Substitutions in a minibinder against a DUF3833 protein

The target is a DUF3833 domain-containing protein from Neptuniibacter.

Target sequence: MTKENFDLLTYFTGTKRAYGLFQDRFGTVRRRFTVDIVGSVQSGQLRLEESFLYDDGETDKRIWLINSQGGNRFIGRADDVIDHATGKVTGSTLHWQYRMNLKVGNRTIKVDFDDWMFMMPDQILINRAEIKKFGLLLGTVFISFSPIPTEDP

Starting binder sequence: NDDDDDDDEELEELIKEAKEFLSFLKEAYRYAKKHGGPPEYIKFLREAYNSTVKLLRRLLRRRRQ

Predicted starting complex, target first:
Amino acid sequence: MTKENFDLLTYFTGTKRAYGLFQDRFGTVRRRFTVDIVGSVQSGQLRLEESFLYDDGETDKRIWLINSQGGNRFIGRADDVIDHATGKVTGSTLHWQYRMNLKVGNRTIKVDFDDWMFMMPDQILINRAEIKKFGLLLGTVFISFSPIPTEDP
Amino acid sequence: NDDDDDDDEELEELIKEAKEFLSFLKEAYRYAKKHGGPPEYIKFLREAYNSTVKLLRRLLRRRRQ
Repeated sequence: MTKENFDLLTYFTGTKRAYGLFQDRFGTVRRRFTVDIVGSVQSGQLRLEESFLYDDGETDKRIWLINSQGGNRFIGRADDVIDHATGKVTGSTLHWQYRMNLKVGNRTIKVDFDDWMFMMPDQILINRAEIKKFGLLLGTVFISFSPIPTEDP
Repeated sequence: NDDDDDDDEELEELIKEAKEFLSFLKEAYRYAKKHGGPPEYIKFLREAYNSTVKLLRRLLRRRRQ
């Protein structure tokens, strides 16, 4: 029984709910958040609308535009992403990498995001990302994505 | 768009990033000291600052060559 590569564009078409946290390098959970995700595909491009709600009441939005590049490779763009993100699916694993402008208080710093995502049973997607600057680990993001039962259109 | 021009632009951007990160680390360090941050966090900030100073010194040597 070989596992097929998971289909990134199909998985994210429709609605998903994610629960996540940011843990600093010392293991302290600094933020918890949820993300409501709405994805649609037009002309081979996946558009992901992410609506974040943090545990302090802060909200944020991010829009990913993701294109397949063949060979289970992907390119993505978002406003806070420098240049573009790259991804590769291997079996049930997606490796997603990018640099982003991270807001910290009134400042913005450029950080490296190294995302590993693993498809689990029941369409749950587990994500572990390391955030680094010049090779220094700043913290880790854990996110679990799951389907939301669709409401009638 | 030749390799030499791209290398110079990349080096200058790295130098700028290193300087900005040092400023960020200095501010984070002062805030943590003032507000009684965890000792291991303060130690990390100091070490990250020193590591980034070493990086910046390397980058500045490359620019002079």

All structures here, and all judgments of whether binding rises, falls or holds, are computed rather than measured.

1. Problem: The starting binder is the first working design. How does it respond to changing glutamate 17 to valine and phenylalanine 24 to leucine, both in helix 1? Solution: The new design scores far below it and cannot be placed reliably on the target. Glu17 had formed salt bridges with target Arg99 and Lys133, while Phe24 lay against target Val104, Arg107 and Ile109. Losing the charge, the ring or both may be responsible.

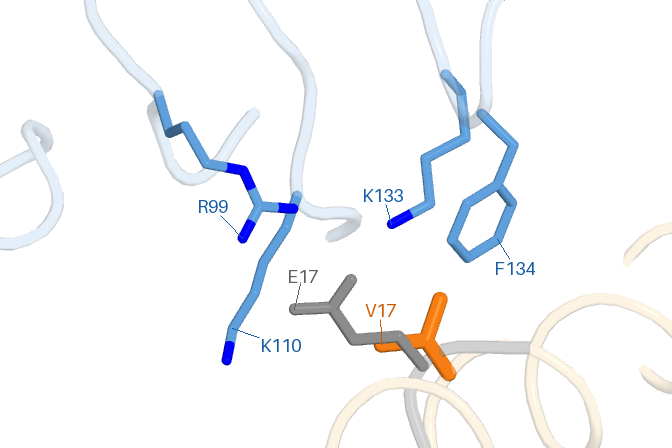
Glutamate 17 to valine, overlaid on the earlier pose, with the old side chain gray, the new one orange, and target Arg99, Lys110, Lys133 and Phe134 blue. In every panel, a dashed line is a polar contact in that particular model; the description keeps to bonds found in a majority of the models.

2. Problem: What follows from threonine 52 to phenylalanine and leucine 55 to tryptophan, in helix 2? Solution: This pair scores far below the working design. Both positions still touch target Phe134, Phe52 adds target Leu136, and further nonpolar contacts appear elsewhere. These gains do not explain the result, but they show that more contact need not improve predicted binding.

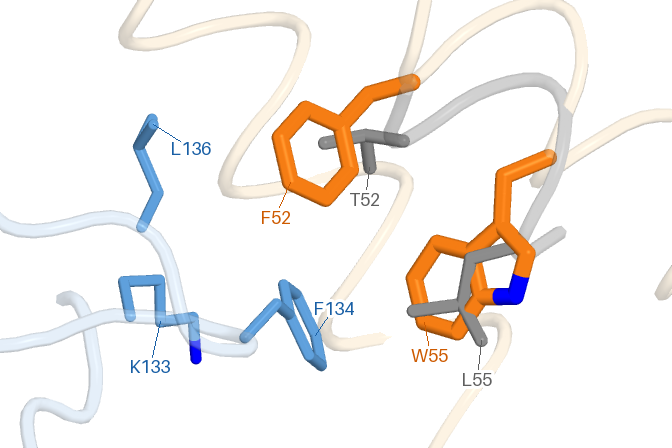
Threonine 52 to phenylalanine and leucine 55 to tryptophan, with target Lys133, Phe134 and Leu136.

3. Problem: How does a design with leucine 14 to arginine in helix 1 and tyrosine 41 to phenylalanine in helix 2 fare? Solution: It scores about level with the working design, which stays. Arg14 rests on target Phe134, which Leu14 only grazed, but brings a positive charge near target Arg99, so the effects may cancel. Phe41 keeps the contact with target Phe26 without tyrosine's hydroxyl.

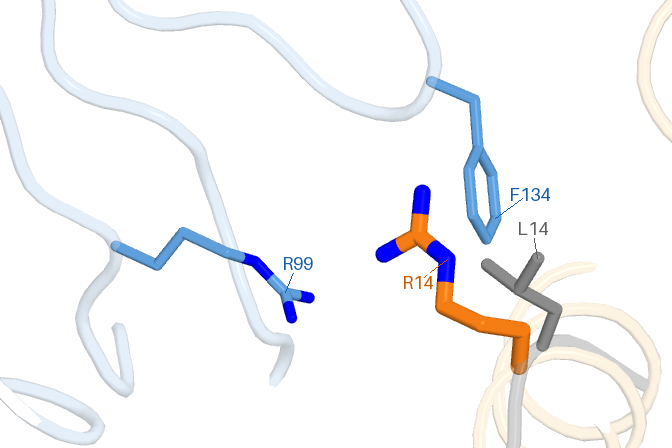
Leucine 14 to arginine, with target Arg99 and Phe134.

4. Problem: What is the effect of glutamate 17 to aspartate with tyrosine 41 to glutamine? Solution: The result scores above the working design and replaces it. The shorter Asp17 keeps the salt bridge to target Lys133 and the contact with target Phe134, though in this model it gives up target Arg99 and Lys110. Gln41 still meets target Phe26. The contacts offer no clear reason for the gain, and neither substitution can be credited alone.

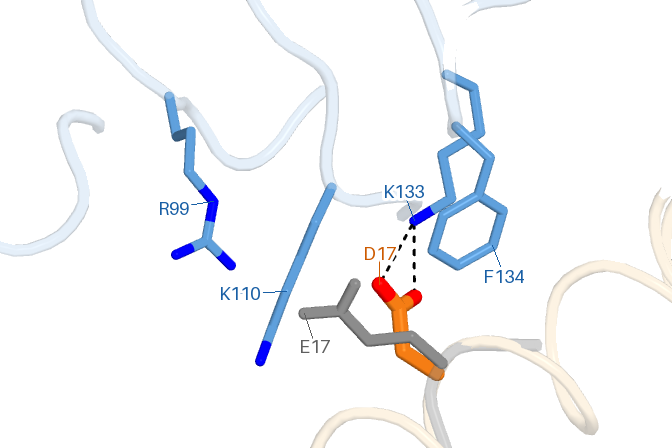
Glutamate 17 to aspartate, with target Arg99, Lys110, Lys133 and Phe134.

5. Problem: Where do aspartate 2 to asparagine and phenylalanine 21 to tryptophan, both in helix 1, leave the binder? Solution: It scores above the working design, and both substitutions are carried forward. Position 2 has no stable contact in either form. Trp21 keeps target Lys133 and Phe134 and also reaches target Ile109 and Leu138, while Asp17 now touches target Lys110. The larger ring probably helps by covering more nonpolar surface, although it is not tested alone.

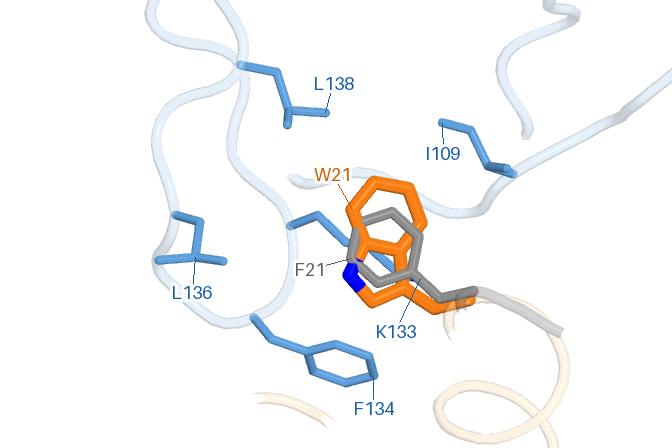
Phenylalanine 21 to tryptophan, with target Ile109, Lys133, Phe134, Leu136 and Leu138.

6. Problem: What happens with alanine 18 to threonine in helix 1 and glutamate 40 to tyrosine in helix 2? Solution: The design scores below the working design. Position 18 stays against target Phe134 and position 40 against target Phe26. Elsewhere, binder Leu14 gains target Phe134, but binder Phe44 loses target Leu138. A branched residue in place of the small alanine may shift how the helices sit.

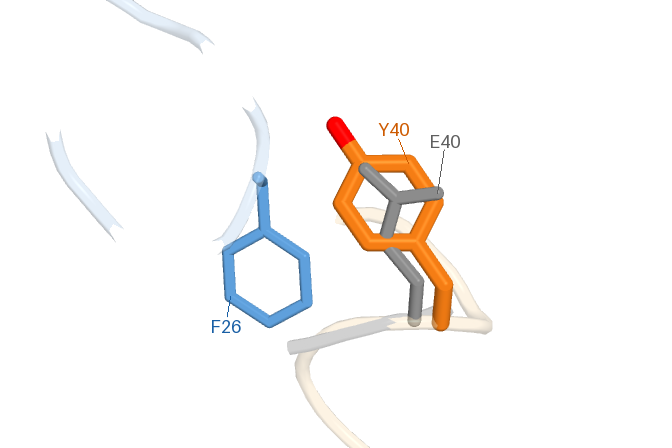
Glutamate 40 to tyrosine, with target Phe26.

7. Problem: How do glutamate 13 to lysine in helix 1 and alanine 48 to glutamate in helix 2 perform? Solution: Together they score far below the working design. Glu13 had paired with target Arg99, whereas Lys13 finds no lasting partner. Glu48 presses a charged side chain against nonpolar target Leu136, which alanine only brushed. Either change could be costly. Binder Phe44 also loses target Leu138, and a new salt bridge from binder Glu20 to target Lys110 does not rescue the design.

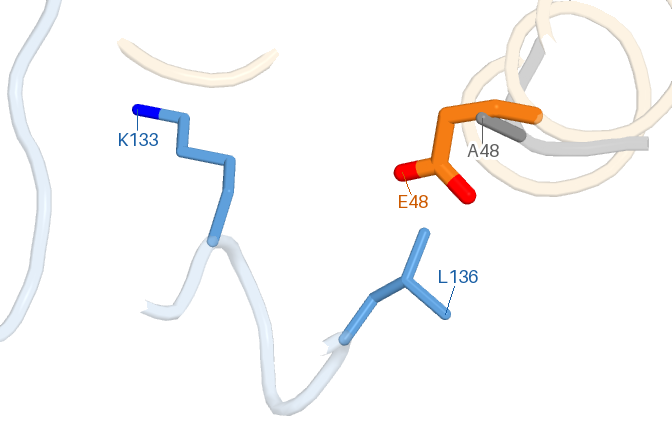
Alanine 48 to glutamate, with target Lys133 and Leu136.

8. Problem: What comes of phenylalanine 24 to tyrosine and glutamate 27 to aspartate, in helix 1? Solution: The design scores roughly even with the working design and is not adopted. Tyr24 keeps target Val104 and Arg107 but loses target Ile109, and Asp27 preserves the salt bridge to target Arg107. Retaining a ring and an acid around this arginine seems sufficient.

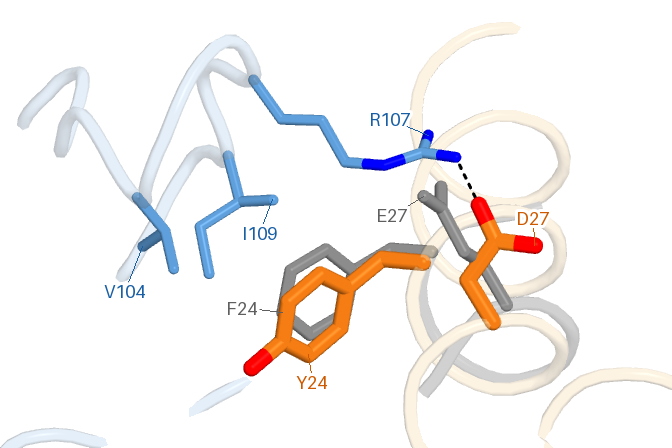
Phenylalanine 24 to tyrosine and glutamate 27 to aspartate, with target Val104, Arg107 and Ile109.

9. Problem: How does the binder respond to glutamate 27 to leucine and alanine 48 to proline? Solution: It scores far below the working design, with no dependable bound structure. Leucine cannot reproduce the salt bridge from Glu27 to target Arg107. Proline, at a position that lay near target Leu136, lacks the backbone hydrogen bond donor a helix uses and may distort helix 2.

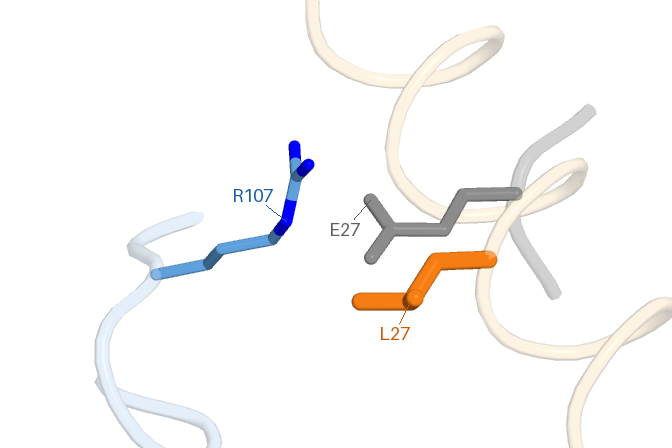
Glutamate 27 to leucine, with target Arg107.

10. Problem: What do aspartate 17 to tryptophan and glutamine 41 to phenylalanine do? Solution: They put the design far below the working design, and its placement becomes uncertain. In the working design, Asp17 pairs with target Arg99 and Lys133, while Gln41 only skims target Phe26. Since Phe41 was tolerated in design 3, the likelier cause is a bulky, neutral ring replacing the acid between two positive charges.

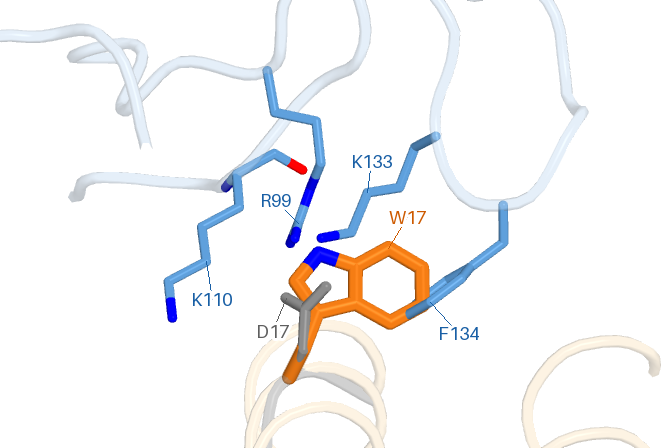
Aspartate 17 to tryptophan, overlaid on the earlier pose, with target Arg99, Lys110, Lys133 and Phe134.

11. Problem: Where does a design with aspartate 17 to valine and phenylalanine 44 to tyrosine stand? Solution: It scores far below the working design and yields no trustworthy complex. Valine cannot form the salt bridges of Asp17. Tyrosine adds a hydroxyl where Phe44, in helix 2, lay against target Arg25, Phe26 and Leu138. Every design lacking an acid at position 17 has fallen sharply, which suggests that the charge matters, though each carries a second substitution.

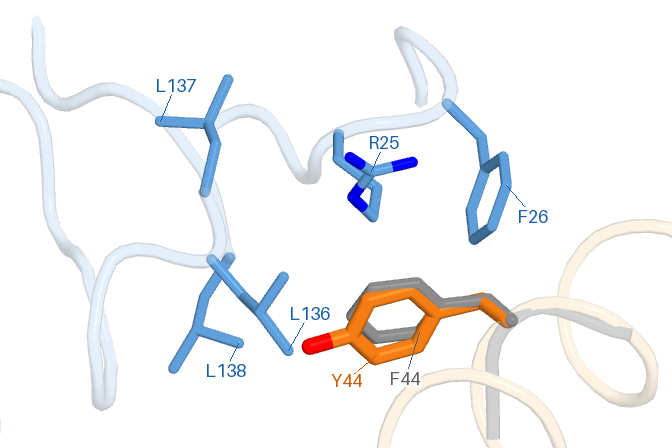
Phenylalanine 44 to tyrosine, overlaid on the earlier pose, with target Arg25, Phe26 and Leu136 to Leu138.

12. Problem: What results from phenylalanine 44 to methionine with alanine 48 to tyrosine? Solution: This combination scores below the working design. Met44 holds target Arg25 and Phe26 but loses target Leu138. Tyr48 reaches much farther than alanine, touching target Leu136 and Leu138 and hydrogen bonding to target Arg25 and the backbone of target Leu137. These additions may fail to repay the loss of the ring at position 44, or may carry a cost themselves.

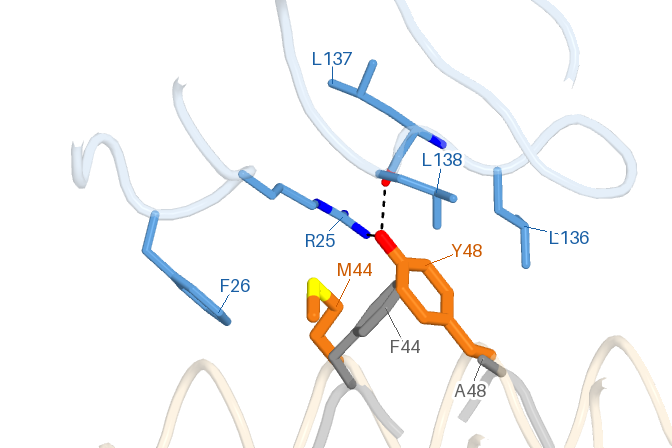
Phenylalanine 44 to methionine and alanine 48 to tyrosine, with target Arg25, Phe26 and Leu136 to Leu138.

13. Problem: How do tryptophan 21 to phenylalanine and glutamate 40 to tyrosine fare? Solution: The design scores below the working design. Phe21 keeps target Lys133 and Phe134 but no longer reaches target Ile109 or Leu138. Tyr40 stays on target Phe26, and binder Thr52 picks up target Phe134. The drop fits the idea that tryptophan's reach is useful, though Tyr40 may contribute.

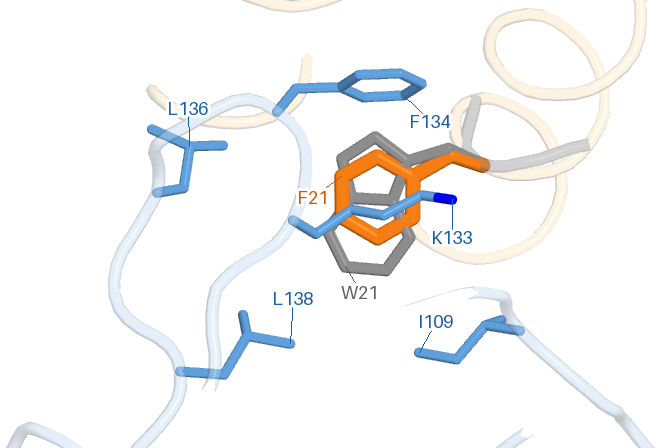
Tryptophan 21 to phenylalanine, with target Ile109, Lys133, Phe134, Leu136 and Leu138.

14. Problem: What is the effect of serine 23 to glutamine, in helix 1, with phenylalanine 44 to methionine? Solution: The pair scores below the working design. Gln23 gives up serine's hydrogen bond to target Arg107, and Met44 trades target Leu138 for Leu136 while keeping target Arg25 and Phe26. Either the lost bond or the swap of a flat ring for a flexible chain could account for this.

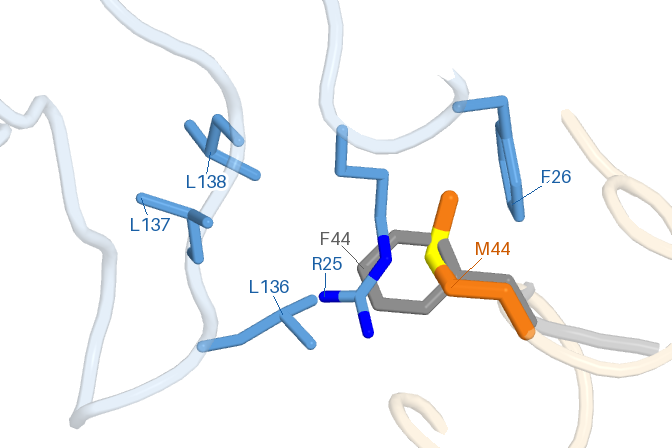
Phenylalanine 44 to methionine, with target Arg25, Phe26 and Leu136 to Leu138.

15. Problem: What follows from tryptophan 21 to valine and leucine 55 to methionine? Solution: The design lands far below the working design, and how it would dock is unclear. Trp21 had spanned target Ile109, Lys133, Phe134 and Leu138, and Leu55 had leaned on target Phe134. Valine is much smaller than tryptophan and less suited to a helix, making it the likelier cause, although methionine is not ruled out.

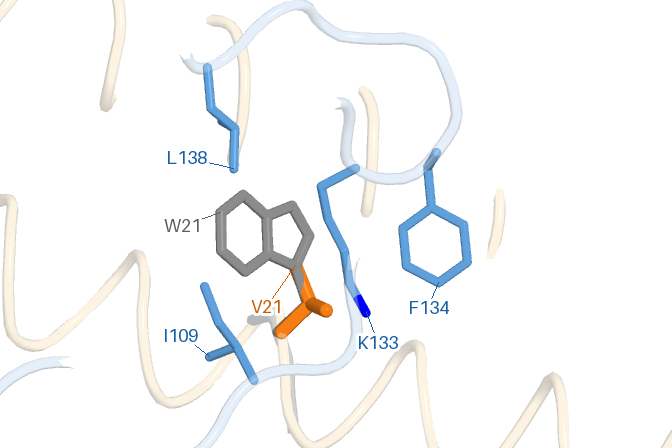
Tryptophan 21 to valine, overlaid on the earlier pose, with target Ile109, Lys133, Phe134 and Leu138.

16. Problem: How does a design with glutamate 13 to aspartate and phenylalanine 44 to leucine compare? Solution: It scores below the working design. Asp13 keeps the charge but loses the salt bridge to target Arg99, presumably because it is too short. Leu44, like methionine, retains target Arg25 and Phe26 and touches target Leu136 instead of Leu138. Both changes may weaken predicted binding.

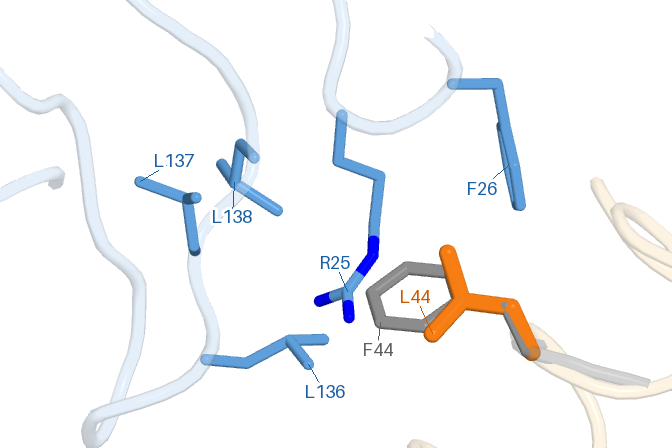
Phenylalanine 44 to leucine, with target Arg25, Phe26 and Leu136 to Leu138.

17. Problem: What happens with alanine 18 to valine and glutamate 27 to tyrosine? Solution: The result scores below the working design. Tyr27 lies against target Arg107 but cannot form glutamate's salt bridge. Val18 still touches target Phe134, a contact that binder Leu14 gains and binder Leu55 loses, and binder Phe44 parts from target Leu138. The resemblance to design 6 suggests that branching at position 18 disturbs the fit.

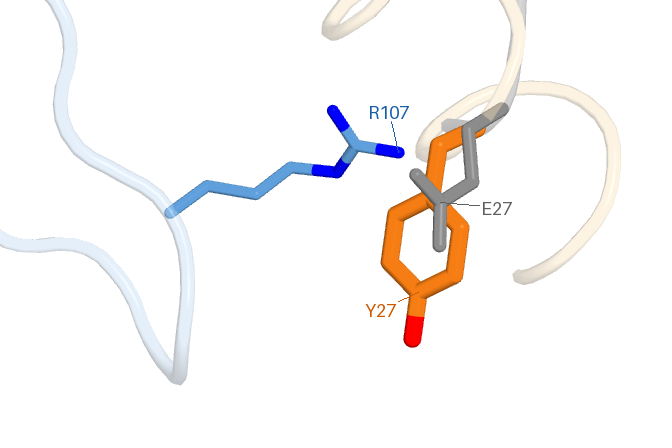
Glutamate 27 to tyrosine, with target Arg107.

18. Problem: Where do glutamate 40 to tyrosine and phenylalanine 44 to tryptophan leave the binder? Solution: It scores about the same as the working design, which is retained. Tyr40 meets target Phe26 as glutamate did, and Trp44 preserves the contacts with target Arg25, Phe26 and Leu138. Another large ring can apparently serve at position 44. Tyr40 also looks tolerable, unless the two effects offset each other.

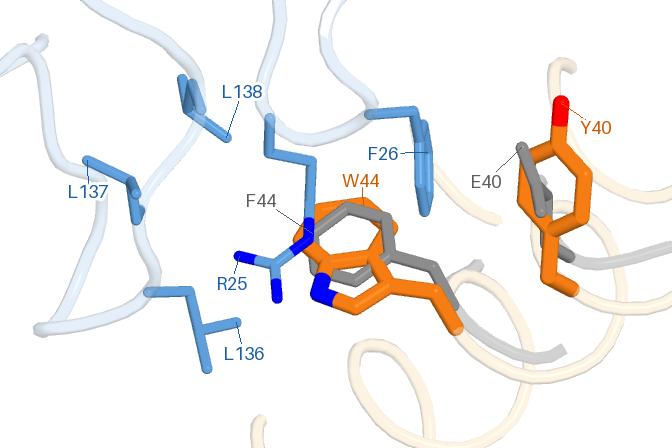
Phenylalanine 44 to tryptophan and glutamate 40 to tyrosine, with target Arg25, Phe26 and Leu136 to Leu138.

19. Problem: What comes of phenylalanine 44 to isoleucine and alanine 48 to valine? Solution: This design scores far below the working design. Ile44 keeps only target Phe26, losing target Arg25 and Leu138, while Val48 sits more firmly on target Leu136. Binder Glu13 gains a salt bridge to target Lys110, and binder Gln41 settles onto target Phe26. The reduced coverage at position 44 may outweigh these gains, and two side chains that branch close to the backbone may also weaken helix 2.

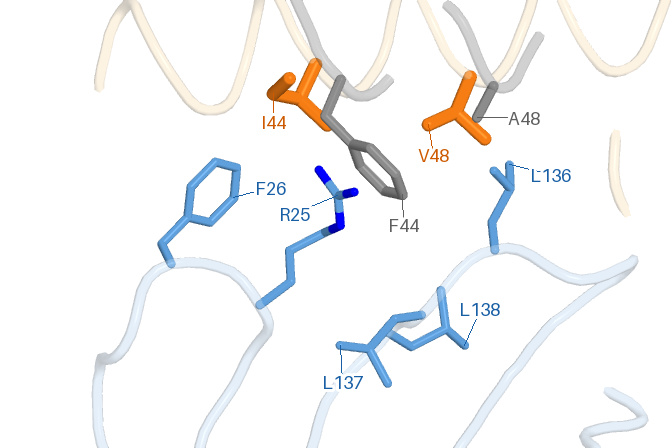
Phenylalanine 44 to isoleucine and alanine 48 to valine, with target Arg25, Phe26 and Leu136 to Leu138.

The best overall is design 5, which carries aspartate 2 to asparagine, glutamate 17 to aspartate, phenylalanine 21 to tryptophan and tyrosine 41 to glutamine. It scores far above the starting binder, and its interface is predicted with confidence.

Final binder sequence: NNDDDDDDEELEELIKDAKEWLSFLKEAYRYAKKHGGPPEQIKFLREAYNSTVKLLRRLLRRRRQ

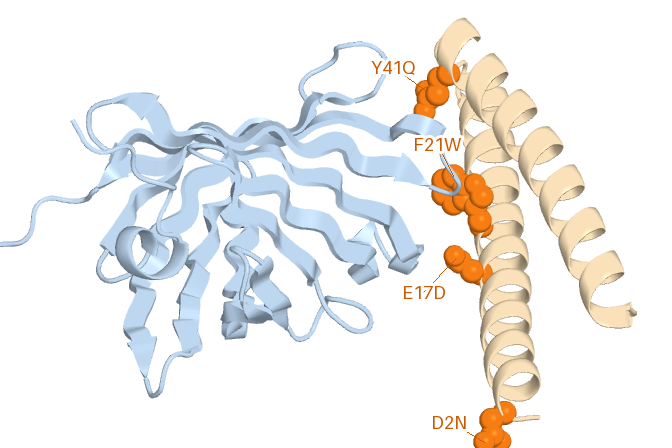
The final complex, with the target pale blue, the binder pale orange and the side chains that differ from the start as orange spheres.

Because substitutions came in pairs, the preferences at single positions are inferences. The predictions favor aromatic side chains on the target's nonpolar surface. These are tryptophan at binder position 21, across target Ile109, Lys133, Phe134 and Leu138; phenylalanine or tryptophan at 44, against target Arg25, Phe26 and Leu138; and phenylalanine or tyrosine at 24, beside target Val104 and Arg107.

They also favor acids facing the target's positive charges: aspartate at binder position 17 for target Arg99 and Lys133, glutamate at 13 for target Arg99, and either acid at 27 for target Arg107, supported by a hydrogen bond from binder Ser23. Binder Ala18 and Leu55 complete the packing around target Phe134, while positions 40 and 41 appear more permissive.

The predictions argue against removing those acids, shrinking the ring at binder position 21, placing a nonaromatic residue at 44, replacing the alanines at 18 and 48, or adding large rings at 52 and 55 together, even when such changes create new contacts.